Scientist: Which surface of the target does this binder cover?

Colleague: A largely helical face and its neighbouring loops, where nonpolar side chains lie among small polar ones and a few charges. The target is an anti-sigma factor antagonist from unclassified Spirochaetota, possibly a single domain of it, and the 78-residue minibinder meets it mainly through its second and third helices. All the structures and binding effects here are computed predictions, not laboratory measurements.

Scientist: The target sequence is: MEKMDNLDIVQEKKDGIHIVRLDGVLDSSTCMNFGVVFNAIAEKSELLLILDLKKLKYINSVGIGTIVSNIRKIQNADGKACFYQVSDEVKHVFDLTGLSNIFFFFDDEASAVNFLSQS

The starting binder is: SREEEERWKEYLKRIKELVEKIKELVERKGIDSEIFYDKLDAMLEIADEVIELGMKENVEKWLEFFEKMYREVKELAQ

Predicted starting complex, target first:
Amino acid sequence: MEKMDNLDIVQEKKDGIHIVRLDGVLDSSTCMNFGVVFNAIAEKSELLLILDLKKLKYINSVGIGTIVSNIRKIQNADGKACFYQVSDEVKHVFDLTGLSNIFFFFDDEASAVNFLSQS
Amino acid sequence: SREEEERWKEYLKRIKELVEKIKELVERKGIDSEIFYDKLDAMLEIADEVIELGMKENVEKWLEFFEKMYREVKELAQ
């Protein structure tokens, strides 16, 4: 019997900015492994992070909680984070709770980089 | 209004009670609770922040959010 991962996580660094790209599903079954990976990233001081959600197909409440808690950790360590290419479906979940009023969303890379470069 | 203020306060009380229920469920299921508790506490802090920004109408959506989370945790295999 073969098990398949429903979430791929790609990390890269460009010009002092960390980029984390999610491909697949972020739900209760994938969330624990993602949480361990993201927690390790979020422990860095003064981290500049783009969370690329272009290929994120689905997210549930546990998944949102995991993302949000780690972004808060980054902010508390004098870092900055923003979301990149969030689908309408995912954005709607953020809108309903009011989270879109305290987080930053971009659809072009230059805008995201500019946001992270400001003091 | 006074009626709106009493309504959102009641929902906030229910949210806090639900977060405690989720913590208890996580413990009973033997899930690694330290990471999950940090997540829950962070989400509650953010909910408070959103409400303080004057978006009190979102409190019902926050209650729904935590209710969904409770069900999602309940469905996790032991």

Each step swaps binder residues in the incumbent, the best design so far. What happens with Glu72Arg/Leu76Tyr?

Colleague: In helix 3, Glu72 rests against target Asn60 and Ser61 and hydrogen-bonds to the backbone of Ser61 and Val62, while Leu76 touches target Ser28. The pair is predicted to be strongly deleterious, leaving no reliable bound arrangement. A carboxylate can accept hydrogen bonds from backbone amides and arginine's side chain cannot, which may explain the loss, though the bulkier tyrosine could contribute.

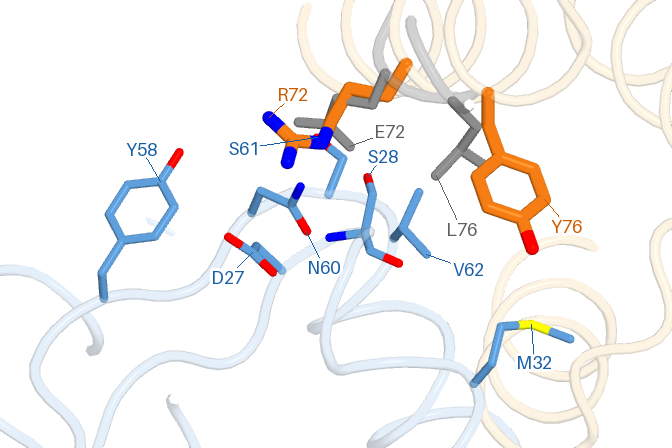
Glu72Arg/Leu76Tyr is overlaid on the earlier design's pose near target Ser28, Asn60, Ser61 and Val62, with old side chains gray, new ones orange and target residues blue. The close-ups each come from a single predicted structure, whose polar contacts are dashed; the text counts only contacts that most of the models share.

Scientist: How about Val50Leu/Met55Ile?

Colleague: Val50 in helix 2 touches target Gly98, and Met55 in the following loop touches target Asn101. This step is predicted to be neutral, so the starting design stays. Both new residues keep those partners, while binder Ile35 gains target Met32 and binder Ile46 gains target Ile102. Trading similar nonpolar side chains seems to adjust the packing without improving it.

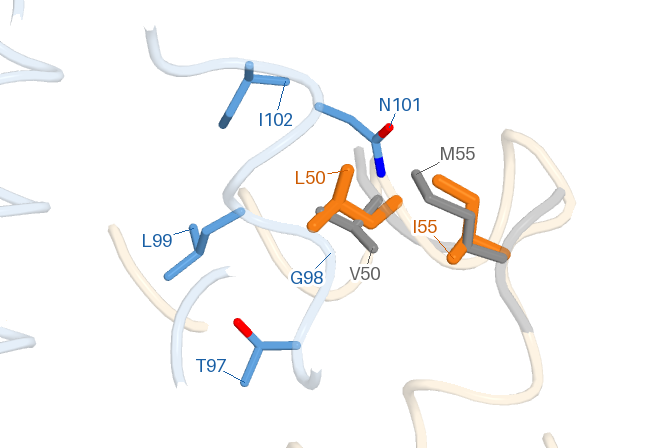
Val50Leu/Met55Ile is shown with target Gly98, Asn101 and Ile102.

Scientist: What does Glu49Asp/Lys61Arg do?

Colleague: Glu49 in helix 2 forms a salt bridge with target Arg72, and Lys61 in helix 3 lies against target Leu96. Together the swaps are predicted to be strongly deleterious, and the binder cannot be placed with confidence. Both charges are preserved, so reach or shape probably matters, but this step cannot tell us at which position.

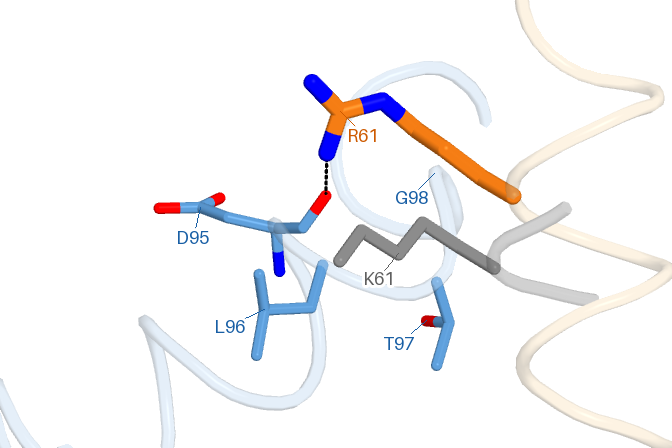
Lys61Arg appears beside target Asp95, Leu96 and Thr97.

Scientist: And Lys39Val/Met69Leu?

Colleague: Lys39 in helix 2 contacts target Thr66 and Ser69, and Met69 in helix 3 contacts target Ser61 and Val62. The combination is predicted to be beneficial and becomes the incumbent. Val39 sits against target Gly65 and Thr66, while Leu69 keeps methionine's partners. Binder Asp38 gains a salt bridge to target Lys73, and binder Ile35 meets target Met32. A compact nonpolar group may suit the surface left open by glycine, although the two swaps are judged together here.

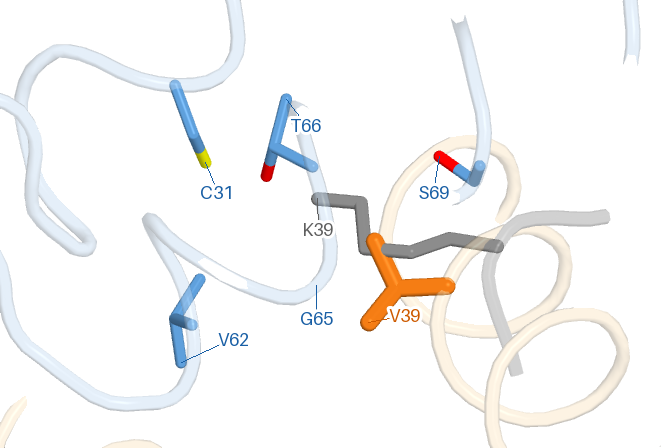
Lys39Val is shown facing target Gly65, Thr66 and Ser69.

Scientist: On that design, what about Glu49Asp alone?

Colleague: Glu49 still pairs with target Arg72. Shortening it is predicted to be strongly deleterious, with no dependable complex emerging. Aspartate has one methylene less, so its charge plausibly falls short of the arginine. This swap could account for the earlier Glu49Asp/Lys61Arg result, though that does not show Lys61Arg to be harmless.

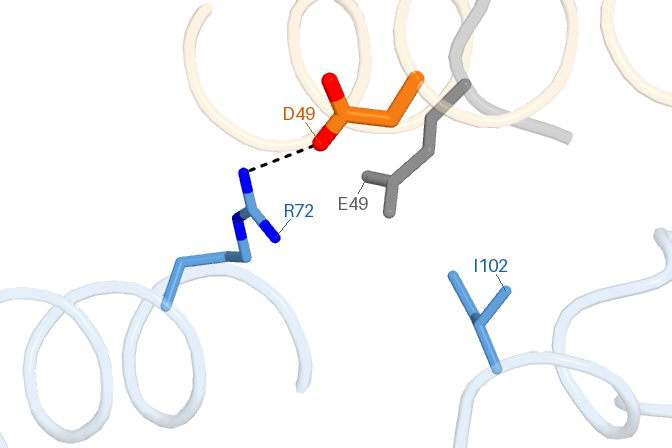
Glu49Asp is drawn with target Arg72 and Ile102.

Scientist: How does Asp38Asn/Asn58Asp fare?

Colleague: Asp38 in helix 2 holds the bridge to target Lys73. Asn58 in helix 3 hydrogen-bonds to the backbone of target Leu96 and touches Thr97. The step is predicted to be strongly deleterious. Asn38 only grazes target Ser69 and Lys73, and Asp58 has no lasting contact. One swap removes a bridging charge and the other removes a hydrogen-bond donor while adding an acid near target Asp95, so either could be responsible.

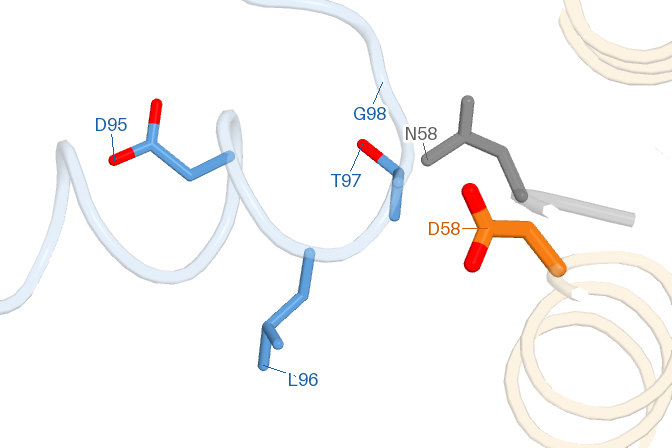
Asn58Asp is shown near target Asp95, Leu96 and Thr97.

Scientist: What about Leu53Ile?

Colleague: Leu53 in helix 2 just brushes target Ile102. The swap is predicted to be neutral and is not kept. Ile53 makes no consistent contact, and there was probably little to lose at this edge of the interface.

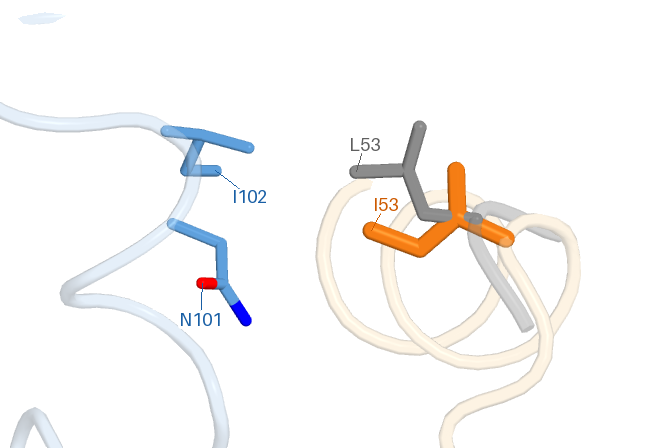
Leu53Ile appears with target Asn101 and Ile102.

Scientist: And Lys61Trp?

Colleague: Lys61 lies against target Leu96, as lysine can through the hydrocarbon part of its side chain. Tryptophan there is predicted to be strongly deleterious, and the binder's placement becomes uncertain. A broad, rigid ring may not fit where a slender, flexible chain does, even beside a nonpolar partner.

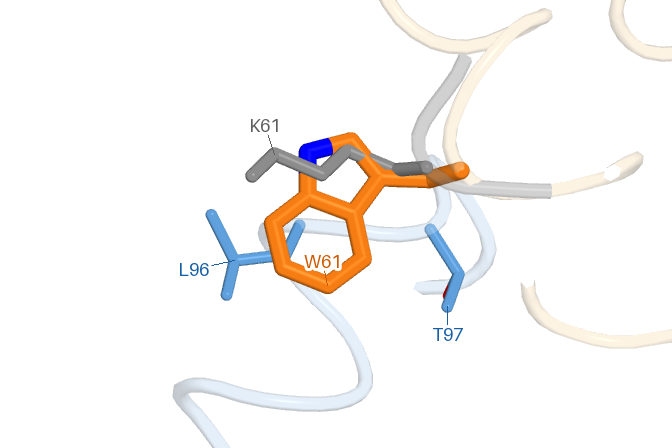
Lys61Trp is drawn beside target Leu96 and Thr97.

Scientist: What comes of Leu69Ser/Glu72Tyr?

Colleague: Both old residues contact target Ser61 and Val62. Glu72 hydrogen-bonds to their backbone and, in this incumbent, to target Asn60. The pair is predicted to be strongly deleterious, giving no trustworthy bound structure. Serine offers less nonpolar surface, and tyrosine lacks the carboxylate. Both steps replacing Glu72 fare badly, which suggests its hydrogen bonds matter, but neither isolates it.

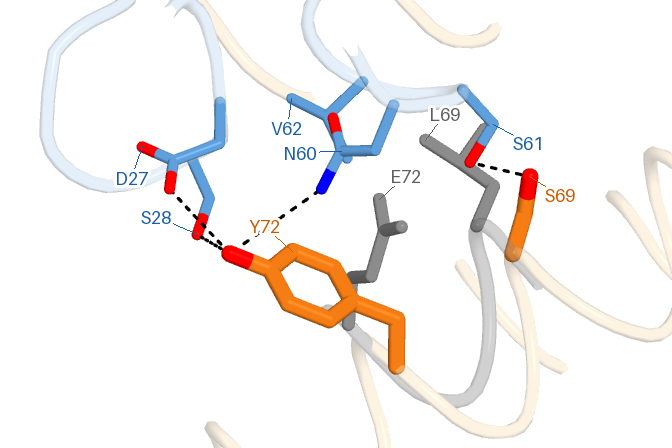
Leu69Ser/Glu72Tyr is shown with target Asn60, Ser61 and Val62.

Scientist: What does Val39Lys do?

Colleague: Val39 touches target Gly65 and Thr66, and this restores the original lysine while keeping Leu69. The reversal is predicted to be strongly deleterious. Lys39 touches the same residues, but binder Asp38 loses its bridge to target Lys73. Perhaps the added positive charge competes for Asp38 or repels Lys73. This comparison isolates valine's value and suggests that it drives the earlier gain.

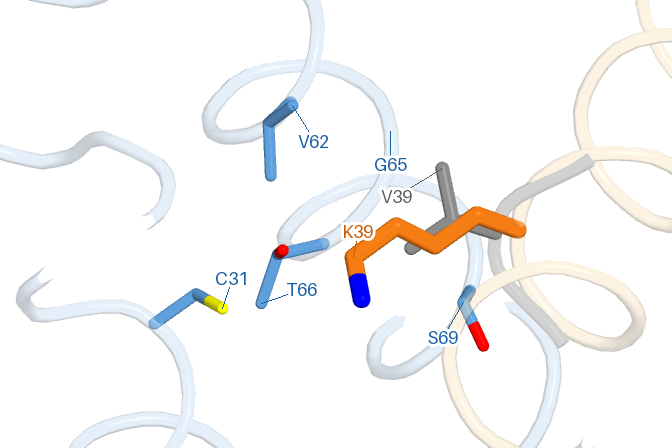
Val39Lys appears opposite target Gly65, Thr66 and Ser69.

Scientist: How about Asp32Asn?

Colleague: Asp32, in a binder loop, rests on target Met32. Removing its charge is predicted to be neutral, so the incumbent stands. Asn32 keeps the contact, which apparently needs no charge. Elsewhere, binder Met55 loses its contact with target Asn101 at no evident net cost.

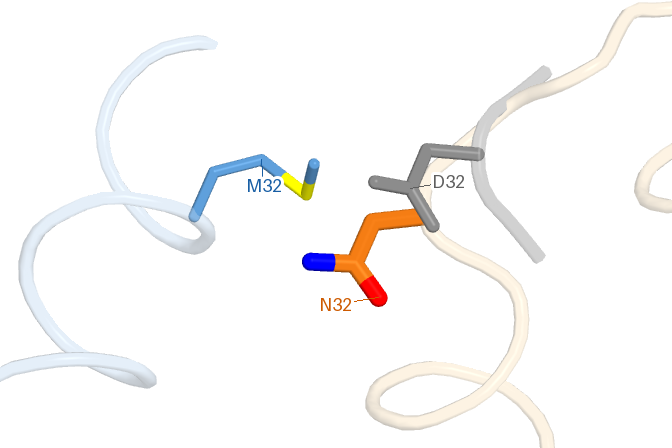
Asp32Asn is shown beside target Met32.

Scientist: And Asp32Glu?

Colleague: Starting from the same contact with target Met32, lengthening the acid is predicted to be neutral too, and Asp32 stays. Glu32 still meets the methionine, and binder Ile35 picks up target Gly35. This loop position seems tolerant of modest changes in both length and charge.

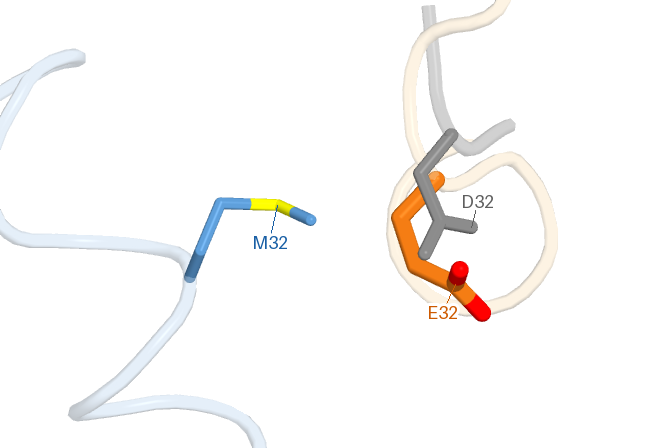
Asp32Glu is drawn with target Met32.

Scientist: What happens with Asn58Lys?

Colleague: Asn58 bonds to the backbone of target Leu96 and leans on Thr97. Lysine is predicted to be beneficial, making this the new incumbent. Lys58 hydrogen-bonds to the backbone of target Asp95 and lies along Thr97 and Gly98. Binder Asp38 adds a backbone hydrogen bond with target Ser69, while binder Val50 eases away from target Gly98. A longer donor probably reaches this carbonyl well, and a positive charge may suit the neighbourhood of Asp95, although no salt bridge appears there.

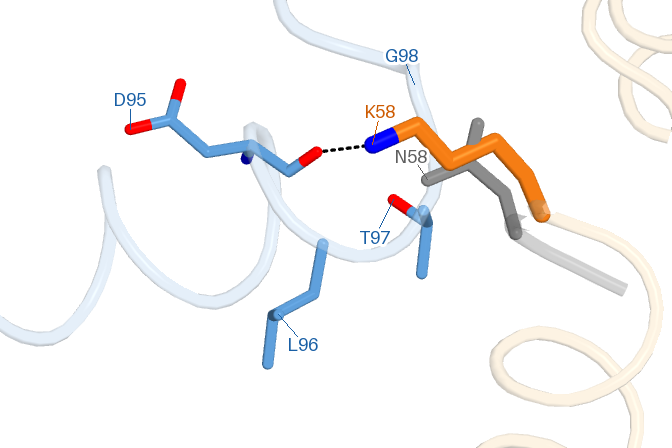
Asn58Lys is shown with target Asp95, Leu96, Thr97 and Gly98.

Scientist: What about Phe36His/Glu49Asn?

Colleague: Phe36 in helix 2 covers target Val62, and Glu49 bridges to target Arg72. These swaps are predicted to be strongly deleterious, and no convincing binding mode remains. Histidine makes a nonpolar contact more polar, while asparagine is both shorter than glutamate and uncharged. Given Glu49Asp, the change at 49 might suffice, so histidine's share is unknown.

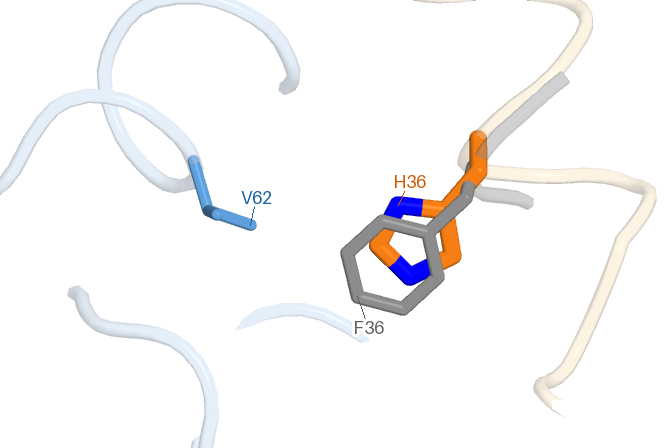
Phe36His appears next to target Val62.

Scientist: How does Phe65Tyr fare?

Colleague: Phe65 in helix 3 sits against target Ser61 and Ile64. Adding the hydroxyl is predicted to be strongly deleterious, with the binder no longer reliably positioned. The ring probably occupies a snug site where a polar group lacks room or a hydrogen-bond partner to repay its loss of water.

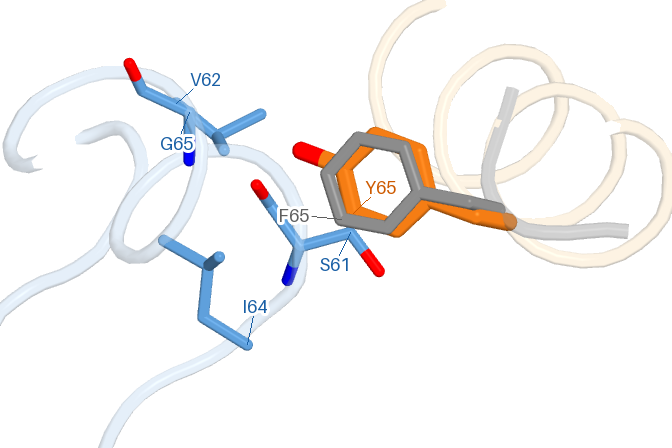
Phe65Tyr is overlaid on the earlier design's pose near target Ser61, Val62, Ile64 and Gly65.

Scientist: And Val50Leu by itself?

Colleague: Val50 now only skims target Thr97, Gly98 and Ile102. Leucine is predicted to be neutral and is not carried forward. It makes firmer contact with Gly98 and Ile102, and binder Ile46 also reaches Ile102. The added contacts do not explain why nothing improves.

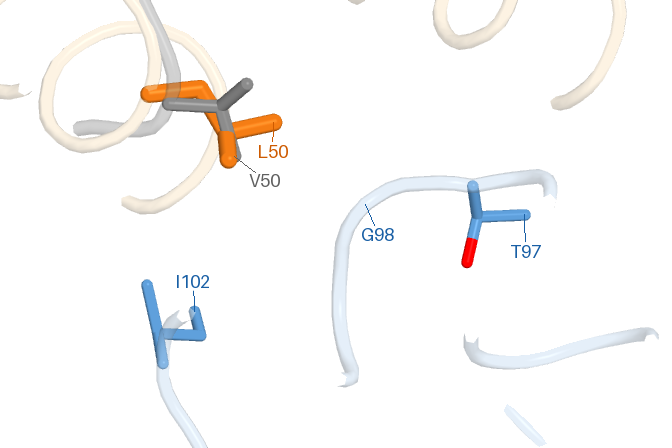
Val50Leu is drawn with target Thr97, Gly98 and Ile102.

Scientist: What does Asp38Ala/Phe65Asn do?

Colleague: Asp38 has its bridge to target Lys73 and its backbone hydrogen bond with target Ser69, while Phe65 contacts target Ser61 and Ile64. The step is predicted to be strongly deleterious, leaving the bound geometry unresolved. Alanine cannot form a salt bridge, and asparagine puts a small polar group in place of a nonpolar ring. Either loss could be enough.

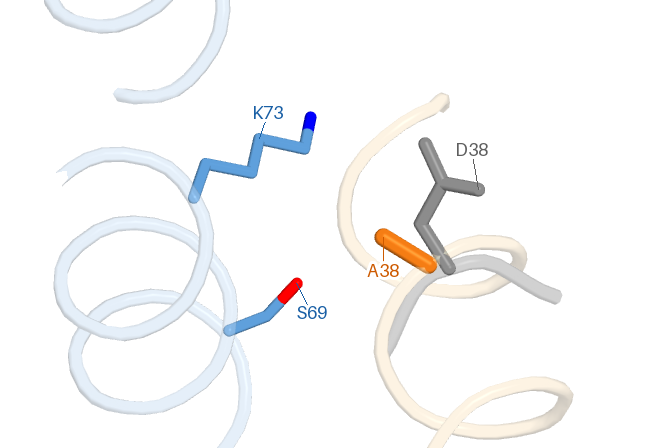
Asp38Ala is overlaid on the earlier design's pose beside target Ser69 and Lys73.

Scientist: How about Met43Val/Lys58Glu?

Colleague: Met43 in helix 2 lies over target Gly65 and Val68. Lys58 bonds to the backbone of target Asp95 and touches Thr97 and Gly98. This pair is predicted to be strongly deleterious, with no credible placement on the target. Valine may lack methionine's reach, and glutamate cannot donate that hydrogen bond and may repel Asp95. Their effects cannot be separated.

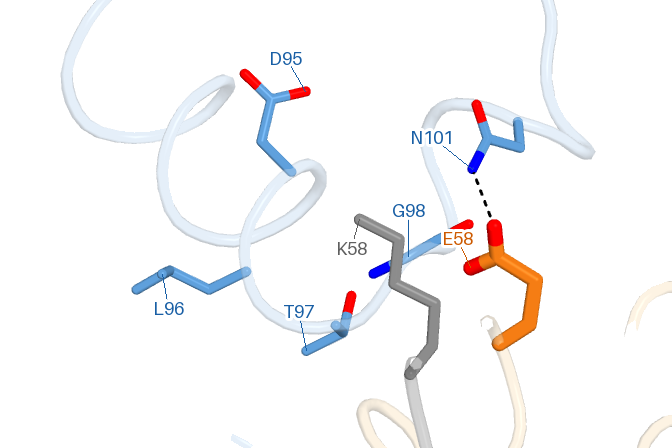
Lys58Glu is shown near target Asp95, Thr97 and Gly98.

Scientist: And Ile35Phe/Lys68Asn?

Colleague: Ile35 in helix 2 touches target Met32, while Lys68 in helix 3 hardly reaches target Ser61. The pair is predicted to be beneficial and becomes the incumbent. Phe35 spreads across target Cys31, Met32 and Thr66, whereas Asn68 stays at the margin of Ser61. The ring's wider coverage is a plausible reason, but neither swap is tested alone, so the gain belongs to the pair.

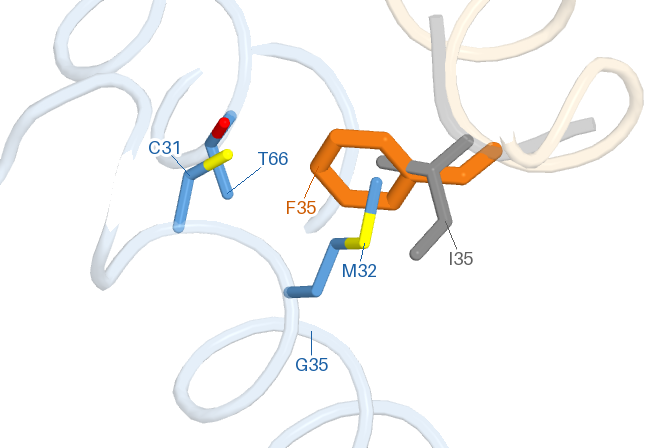
Ile35Phe appears with target Cys31, Met32, Gly35 and Thr66.

Scientist: Which design comes out best overall?

Colleague: The one carrying Ile35Phe/Lys39Val/Asn58Lys/Lys68Asn/Met69Leu. Relative to the start, these swaps together are predicted to be strongly beneficial, and the interface is modelled with confidence. Its sequence is: SREEEERWKEYLKRIKELVEKIKELVERKGIDSEFFYDVLDAMLEIADEVIELGMKEKVEKWLEFFENLYREVKELAQ

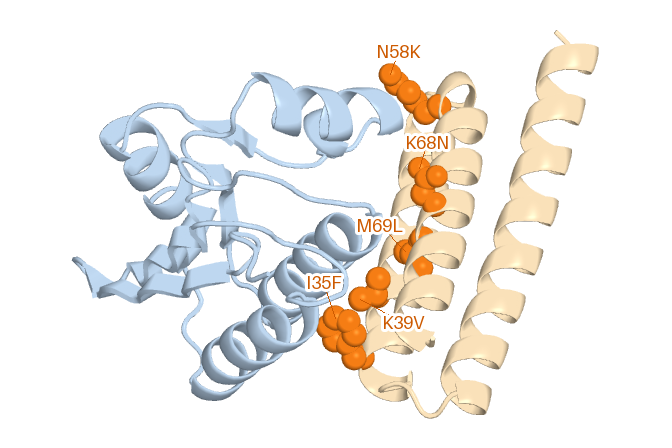
The whole final complex shows the target in pale blue and the binder in pale orange, with side chains that differ from the start as orange spheres.

Scientist: So what does this target want from a binder?

Colleague: The predictions favor a nonpolar centre with closely fitted shapes. Single swaps support compact Val39 over target Gly65 and Phe65 against target Ser61 and Ile64. Around them, binder Phe35 and Phe36 cover target Met32, binder Met43 and Ile46 cover target Val68, and binder Trp62 meets target Leu99 and bonds to the backbone of Thr97. Those roles rest on modelled contacts or paired swaps.

Around that centre, they favor polar groups with suitable reach: Glu49 long enough for target Arg72, Lys58 donating to the backbone of target Asp95, and slender Lys61 along target Leu96. Asp38 opposite target Lys73 and Glu72 at the backbone of target Ser61 and Val62 also look worth keeping, though neither is changed alone.

They disfavor a shorter acid at binder position 49, lysine at 39, a bulky ring at 61, added polarity at 65 and, less certainly, an acid at 58. Conservative swaps at 32, 50, 53 and 55 change little in predicted binding, even when they add contacts.